# Designing a nanobody against an Enterobacterales virion structural protein

The target is a virion structural protein from Enterobacterales, or possibly one domain of it.

Target sequence: MSSAPFDINLVVERLRAIDPQPFSQVGTIVEYGKVTDLSGFAMPGAYVLMGPERGTPGNGSRAQVAEAVIGVAISVRNYGQGAEGLTHQVNPLISTVREHLIGWVPNKFCTTGIQWVKGDVLDYDAGTLVWMDVFMVNHVIGGMRCKK

Starting nanobody, numbered sequentially along the chain: QVQLVETGGGLVQPGGSLRLSCTASGFTFSNAGMRWVRQAPGKGLEWLSGIYRRGGATTYADSVKGRFTISRDNAKNTLYLQMNSLQPDDTAVYFCAARTVESLLRFPEDDFYGYWGQGTQVTVSS

Structure prediction before any mutation:
């Protein structure tokens, strides 16, 4: 067991296991904000991002729950210039991600299943739409592993 | 440290025009969606206009559509609001705000969608 931050690769692997696979690429973009041209990414794509973590201070137990924020960026290309076509392209992808993540317990150290928090359009131009969904997961970390 | 600084406010007569500027620092401006929001005296915040990071898509509240134009210059880290046909009801403090990945990846109780400037006063006297 690791007391490291929540492992977002568990989410990447979950999304990569979807069958049939709706995404051309599934990965992480730790530095999504450094990407200057979305046309360089395979689309449709799903990208898992690490958000902040926090502990809930409490009872002094050696085990503590950490709450982690996770992002999933979903990108689609707008082939027809029309904004009306973007809803038809992106909504099934958003639904698929939510269906595979909401309530899923990634490993035995997660105290609850993943929960959806919010979603919004992150980026939109004439050729590309990026939707960001935000999720939370609770997992246990600990301070003691040594027995005399 | 993130900063957004609005300039270009002032006193204008009804029917007049102003151009607001918002200069950004402390984050990668070209990766942020940007917005204009105003607060009239004694009123809540009113969203006015938004522009996505690449400048291609813009949105407007019905109250300002056709009169206000949002634009951005990513090379200068500057957001603009051209305001035409100003009326006394447009009197308010005008704020720019930035929406980023960081602003979305927050805990649910964070009720704030980004970084905000300190505002610039626009007064339309009748």
């Amino acid at each position: 067991m690791s007391s490291a931050p929540f492992d977002i690769n568990l989410v990447v692997e979950r999304l990569r296991a979807i069958d049939p696979q709706p995404f051309s690429q599934v990965g992480t973009i730790v530095e999504y904000g450094k990407v200057t041209d979305l046309s360089g990414f395979a689309m449709p794509g799903a990208y898992v991002l690490m958000g902040p973590e926090r502990g809930t201070p409490g009872n002094g137990s050696r085990a503590q729950v950490a709450e982690a924020v996770i992002g999933v960026a979903i990108s689609v290309r707008n082939y027809g210039q029309g904004a009306e076509g973007l809803t038809h392209q992106v909504n099934p992808l958003i639904s698929t991600v939510r269906e595979h993540l909401i309530g899923w317990v990634p490993n035995k150290f997660c105290t609850t299943g993943i929960q959806w928090v919010k979603g919004d359009v992150l980026d939109y131009d004439a050729g590309t739409l990026v939707w960001m969904d935000v999720f939370m997961v609770n997992h246990v970390i600990g301070g003691m592993r040594c027995k005399k | 440290q993130v900063q957004l600084v609005e300039t270009g406010g002032g006193l204008v007569q009804p029917g007049g025009s102003l151009r607001l500027s918002c200069t950004a620092s402390g984050f990668t401006f070209s990766n942020a969606g940007m917005r204009w929001v105003r607060q009239a005296p004694g009123k809540g915040l009113e969203w006015l206009s938004g522009i996505y990071r690449r400048g291609g898509a813009t949105t407007y509240a019905d109250s300002v559509k056709g009169r206000f134009t949002i634009s951005r210059d990513n090379a200068k880290n500057t957001l603009y609001l051209q305001m035409n046909s100003l009326q006394p009801d447009d009197t308010a403090v005008y704020f720019c705000a930035a929406r980023t990945v960081e602003s979305l990846l927050r805990f649910p109780e964070d009720d704030f969608y980004g970084y905000w400037g300190q505002g610039t006063q626009v007064t339309v006297s009748s």

All structures and binding outcomes here come from computational prediction, and none has been measured in the laboratory.

## CDR1 and the middle of CDR3

The first step, N31E in CDR1, leaves predicted binding about level. The binder's N31 rests against target G33 and hydrogen-bonds to its backbone, whereas glutamate only grazes target G33 and T36. The hydrogen bond therefore seems to contribute little. The starting design remains the parent sequence, the best so far and the one on which the next change is made.

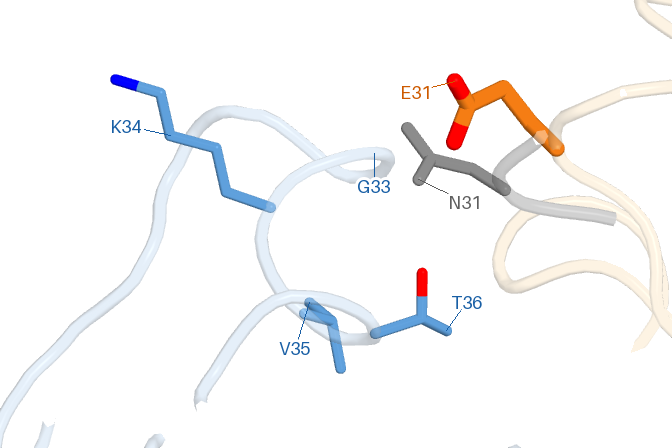
N31E beside target G33, K34, V35 and T36, with the old side chain in gray, the new one in orange and target residues in blue. In every panel, a dashed line is a polar contact in that particular model; the text goes by what most predictions agree on, which may be fewer bonds.

L105Q, in CDR3, brings a predicted loss. The leucine lies against target strand residues L49, G51 and V134, while the glutamine variant cannot be placed reliably on the target. A polar amide is probably a poor match for this nonpolar patch, and leucine stays.

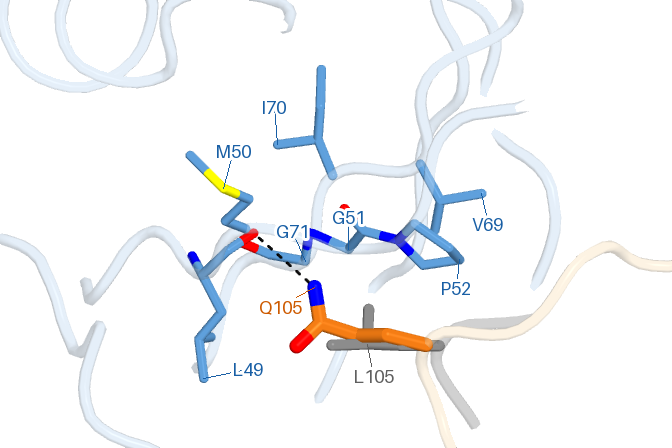
L105Q with target L49 to P52 and V69 to G71.

With N31S, the prediction is essentially unchanged. Serine gives up the hydrogen bond to target G33 and keeps only a faint contact there. Since both a longer acidic residue and a smaller neutral one are tolerated, this CDR1 position appears undemanding. The parent sequence keeps N31.

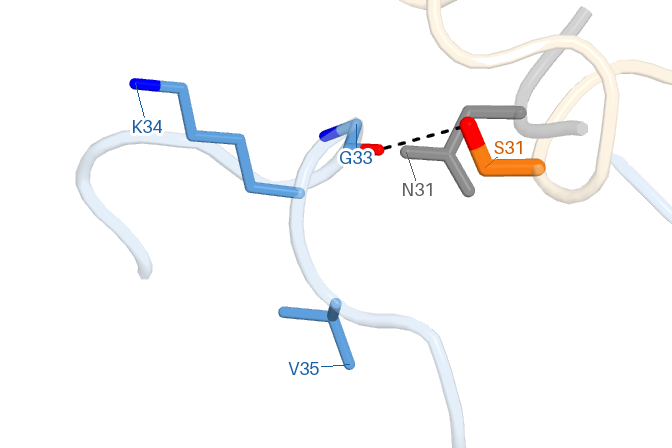
N31S near target G33, K34 and V35.

## CDR2 and the target strand around D123

Y52W produces neither a predicted gain nor a loss. The binder's tyrosine lies along target D123 and Y124. Tryptophan covers the same residues, extends to D125 and adds a hydrogen bond to D123, with no evident benefit. One large aromatic ring seems to serve about as well as another, and tyrosine is retained.

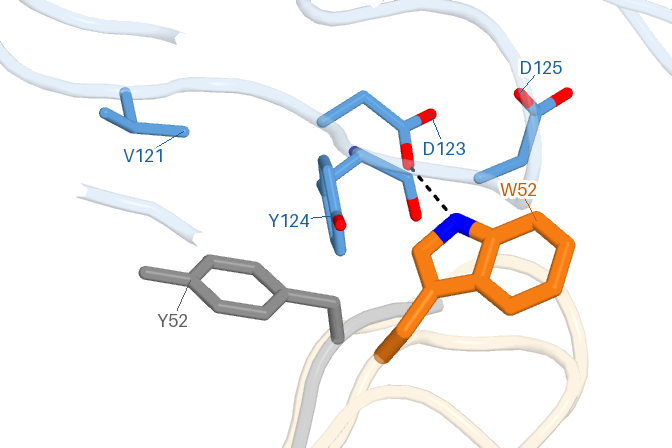
Y52W against target V121, D123, Y124 and D125.

The paired change R53A/R54I gives a predicted gain. Alanine at binder position 53 surrenders a salt bridge to target D123. At position 54, arginine touches target D125 and hydrogen-bonds to the backbone of T36; isoleucine instead nestles against V35, D37 and L38 and bonds to D123 through its own backbone. Binder G55 also forms a backbone hydrogen bond to target D123, and binder Y52 reaches target L122.

A compact hydrophobic side chain may let CDR2 settle closer to the target, although this step cannot divide the credit between the changes. Both enter the parent sequence.

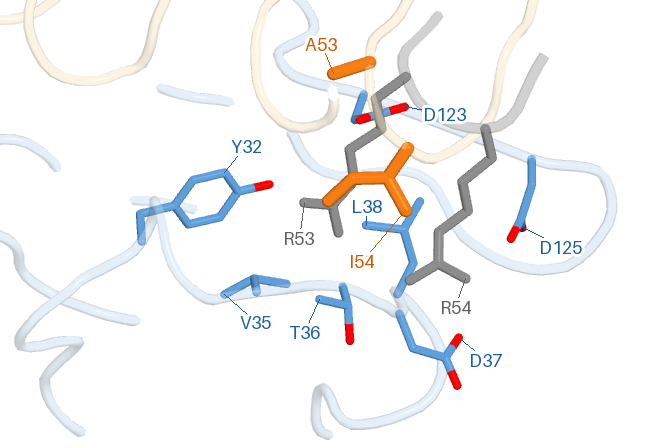
R53A/R54I with target Y32, V35 to L38, D123 and D125.

A predicted gain follows from A57M. Alanine at this CDR2 position touches only target Y124, while methionine spans Y124 and D125. Its long, flexible, nonpolar side chain plausibly covers more of the surface around the target's aromatic ring. M57 is carried forward.

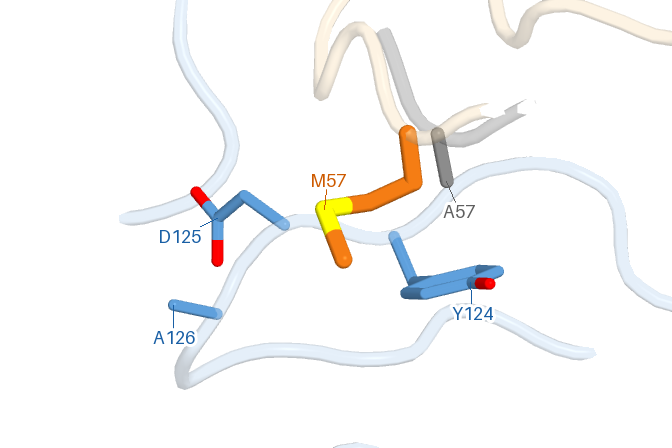
A57M alongside target Y124, D125 and A126.

I54R, which restores the starting residue, results in a predicted loss. Arginine still contacts target V35, D37 and L38, and even makes a salt bridge to D123 and a hydrogen bond to the backbone of V35. However, its own backbone no longer bonds to D123, and binder Y52 parts from target L122. Close fit appears to matter more here than pairing opposite charges, so I54 stays.

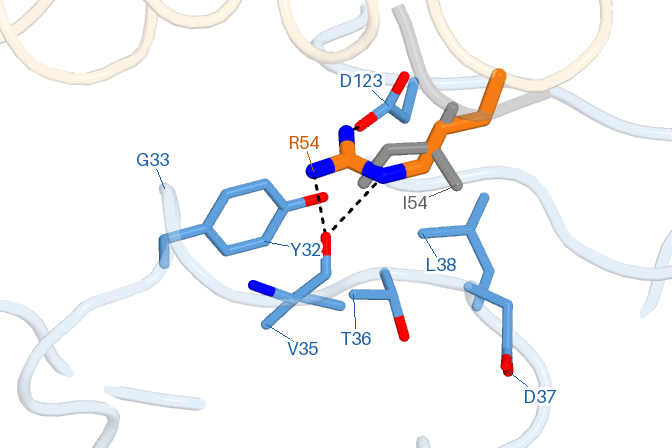
I54R among target Y32, V35, D37, L38 and D123.

For Y52V, the outcome is a large predicted loss. In the parent sequence, tyrosine now stretches along target V121 to Y124, whereas valine reaches only D123 and Y124. Binder R99 also loses its hydrogen bonds to the backbone of target V121 and L122. The ring may both cover the strand and hold neighboring binder residues in register with it. Valine is discarded.

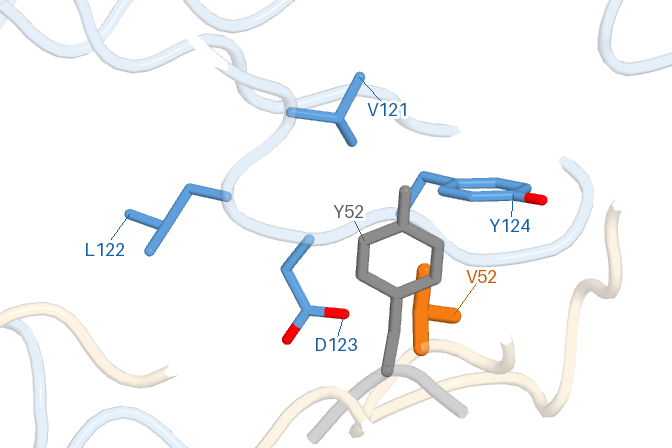
Y52V beside the target strand from V121 to Y124.

## CDR2 and CDR3 across the target's strands

Combining changes in both loops, M57R/R99F leads to a predicted loss. Arginine at position 57 keeps contact with target Y124 but not D125. In CDR3, R99 forms a salt bridge with target D120 and hydrogen-bonds to the backbone of V121 and L122; phenylalanine can do neither and merely brushes the strand. Losing this polar network is a likely cause, though neither change is tested alone. The pair is dropped.

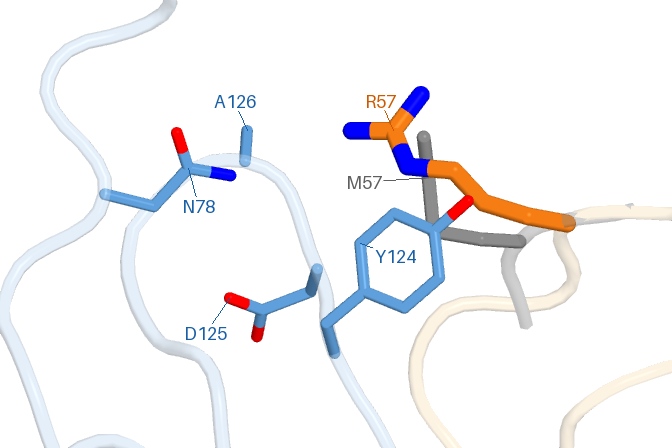
M57R with target N78, Y124, D125 and A126.

L104D makes no appreciable difference to predicted binding. This CDR3 residue hydrogen-bonds to target K118 through its backbone, which aspartate can do as well as leucine, and that may explain the tolerance. Elsewhere, CDR2 picks up contacts while binder N31 loses its hold on target G33 and V35. L104 remains in the parent sequence.

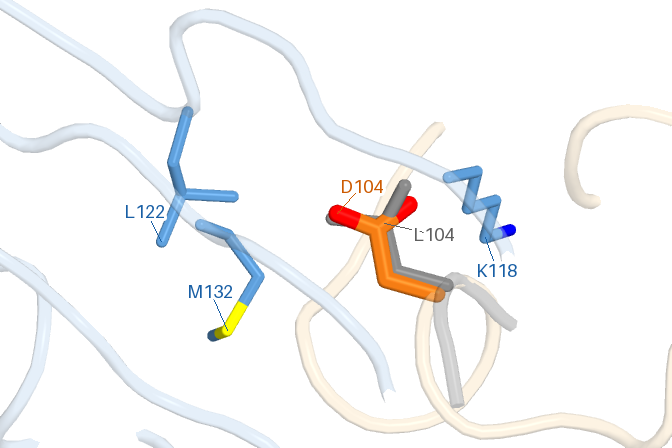
L104D near target K118, L122 and M132.

The step I54R/M57S registers a predicted loss. Arginine hydrogen-bonds to target Y32 and the backbone of V35, but lacks isoleucine's close fit against V35 and D37. Serine bonds to the backbone of target Y124 and leaves D125 uncovered. The new polar contacts apparently fail to make up for the packing given up. Because I54R is unfavorable by itself, the share due to serine is unknown, and neither is kept.

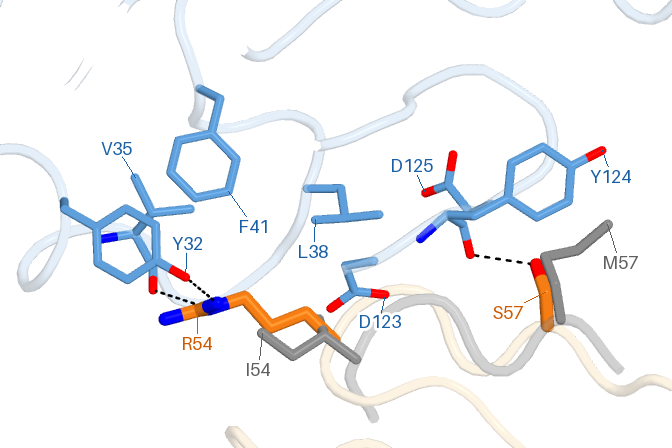
I54R/M57S with target Y32, V35, L38, F41 and D123 to D125.

Reversing a CDR3 charge with E109K causes a predicted loss. The binder's glutamate forms a salt bridge with the target's R54, whereas lysine finds no stable partner. The cost could come from breaking that bridge or from bringing a positive charge near the target's arginine. The parent sequence retains E109.

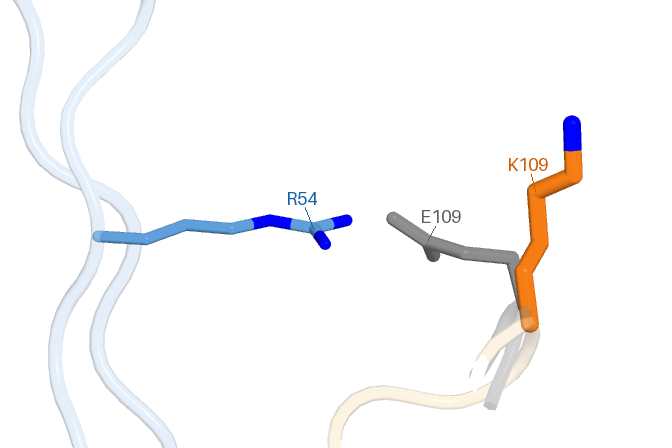
E109K and the target's R54.

F107N yields a predicted gain. Phenylalanine covers a broad patch made of target P52, E53, R54, E67, V69 and M136. Asparagine leaves that patch and makes a backbone hydrogen bond to target K118. Other CDR3 contacts shift too: binder V101 meets target M132, L104 leans on target K118, and P108 moves from target V117 to V69.

The smaller residue may allow the loop to seat better along the strands. The salt bridge from binder E109 disappears as well, so it is not essential in this arrangement. N107 joins the parent sequence.

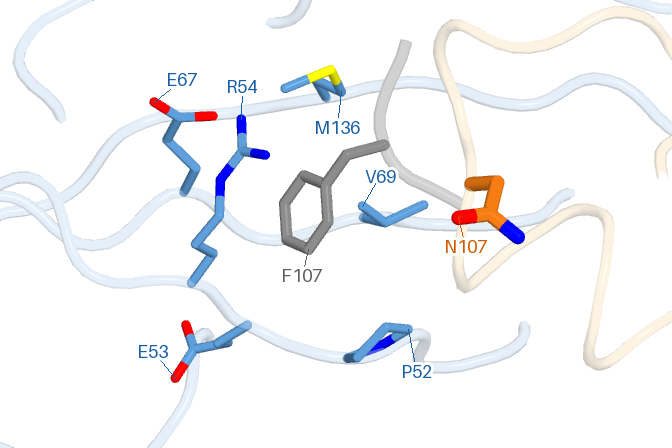
F107N with target P52, E53, R54, E67, V69 and M136.

A large predicted loss accompanies I54N/R106M. Isoleucine lies against target V35 to L38 and bonds to D123 through its backbone, but asparagine holds no lasting contact, and the bond from binder G55 to target D123 goes too. In CDR3, methionine rests on target P52, which arginine only skims. Removing the hydrophobic contact in CDR2 is a plausible cause, but R106M may also contribute. Both are set aside.

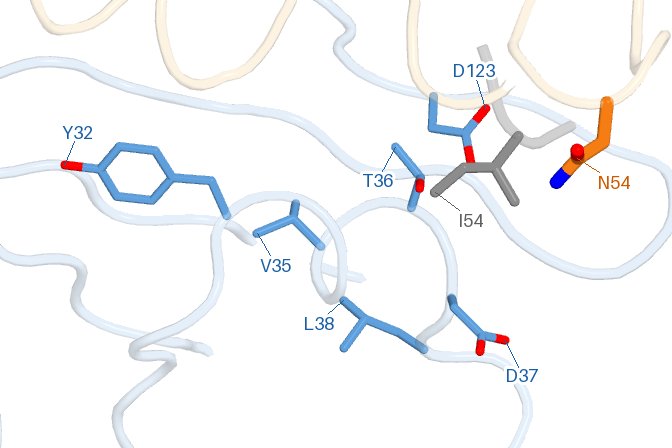
I54N amid target Y32, V35 to L38 and D123.

M57G/F112D comes out as a predicted loss. Glycine has no side chain to lay across target Y124 and D125. In CDR3, F112 covers target K118, G119, D120 and M132; aspartate trades most of that for a salt bridge to K118 and sits close to the like charge of D120. Reduced packing and charge repulsion could each play a part, and the parent sequence is left as it is.

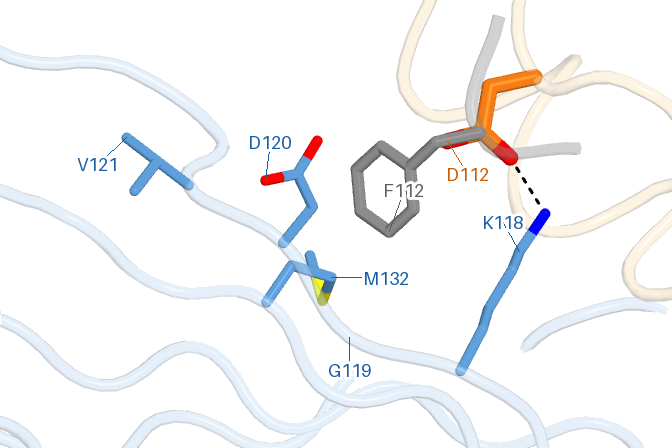
F112D facing target K118 to V121 and M132.

On its own, R106F incurs a large predicted loss. Arginine has only a glancing contact with target P52, and phenylalanine makes a backbone hydrogen bond to the target's R54, so the contacts do not explain the result. It does caution against blaming the I54N/R106M outcome wholly on position 54. R106 is kept.

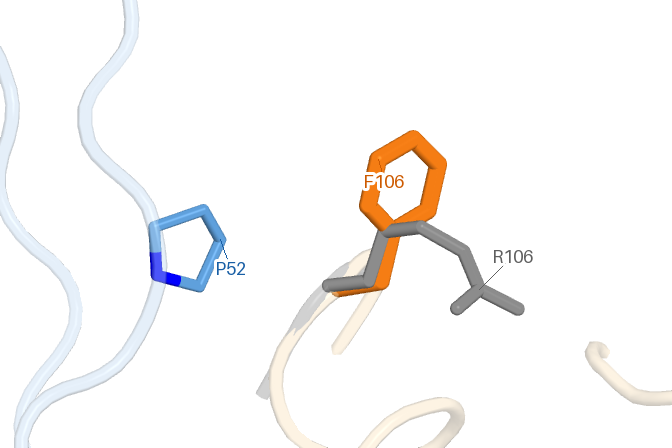
R106F next to target P52.

In CDR2, Y52I shows a large predicted loss. Tyrosine runs along target V121 to Y124, while the isoleucine variant has no dependable modelled position from which to read contacts. Taken with the valine and tryptophan variants, this suggests that the site needs a broad aromatic surface and that hydrophobicity alone is insufficient. Tyrosine stays.

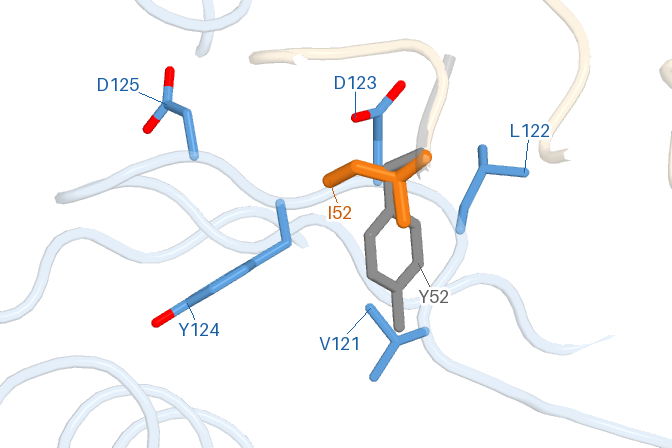
Y52I laid onto the parent sequence's pose, with target V121 to D125.

Predicted binding holds roughly steady with F112I. Of the target residues under the phenylalanine, K118, G119, D120 and M132, isoleucine keeps only D120. The ring's wider coverage thus seems dispensable, at least when the replacement is nonpolar. The change is not adopted.

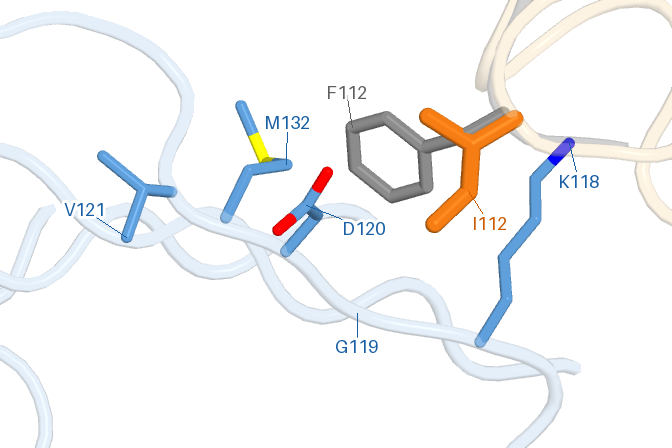
F112I beside target K118 to V121 and M132.

## The interface as a whole

The best design carries R53A/R54I/A57M/F107N. It shows a large predicted gain over the start, and its interface is modelled with moderate confidence.

Final sequence: QVQLVETGGGLVQPGGSLRLSCTASGFTFSNAGMRWVRQAPGKGLEWLSGIYAIGGMTTYADSVKGRFTISRDNAKNTLYLQMNSLQPDDTAVYFCAARTVESLLRNPEDDFYGYWGQGTQVTVSS

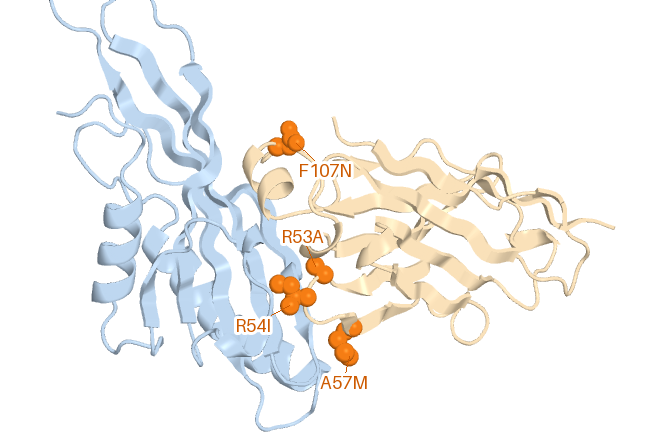
The final complex, with the target in pale blue, the binder in pale orange and the side chains that differ from the start as orange spheres.

The predictions favor a binder that grips the target strand from K118 to D125 with both CDR2 and CDR3. In CDR2, that means an aromatic residue at position 52, isoleucine at 54 against target V35 to L38, and a long nonpolar side chain such as methionine at 57 beside target Y124. Branched aliphatic residues at 52 are strongly disfavored, and arginine at 54 does less well than isoleucine despite the nearby target aspartates.

In CDR3, they favor leucine over a polar amide at 105 and asparagine over bulky phenylalanine at 107, with the loop's backbone hydrogen-bonding to target K118. Arginine looks worth keeping at 99, where it pairs with target D120, although the evidence comes from a double change. It is also preferred at 106, for reasons the contacts leave open. Lysine at 109 is best avoided, as perhaps is an acidic residue at 112. Binder positions 31 and 104 accept the replacements tried, and 112 accepts isoleucine, so these offer the most room for variation at little predicted cost.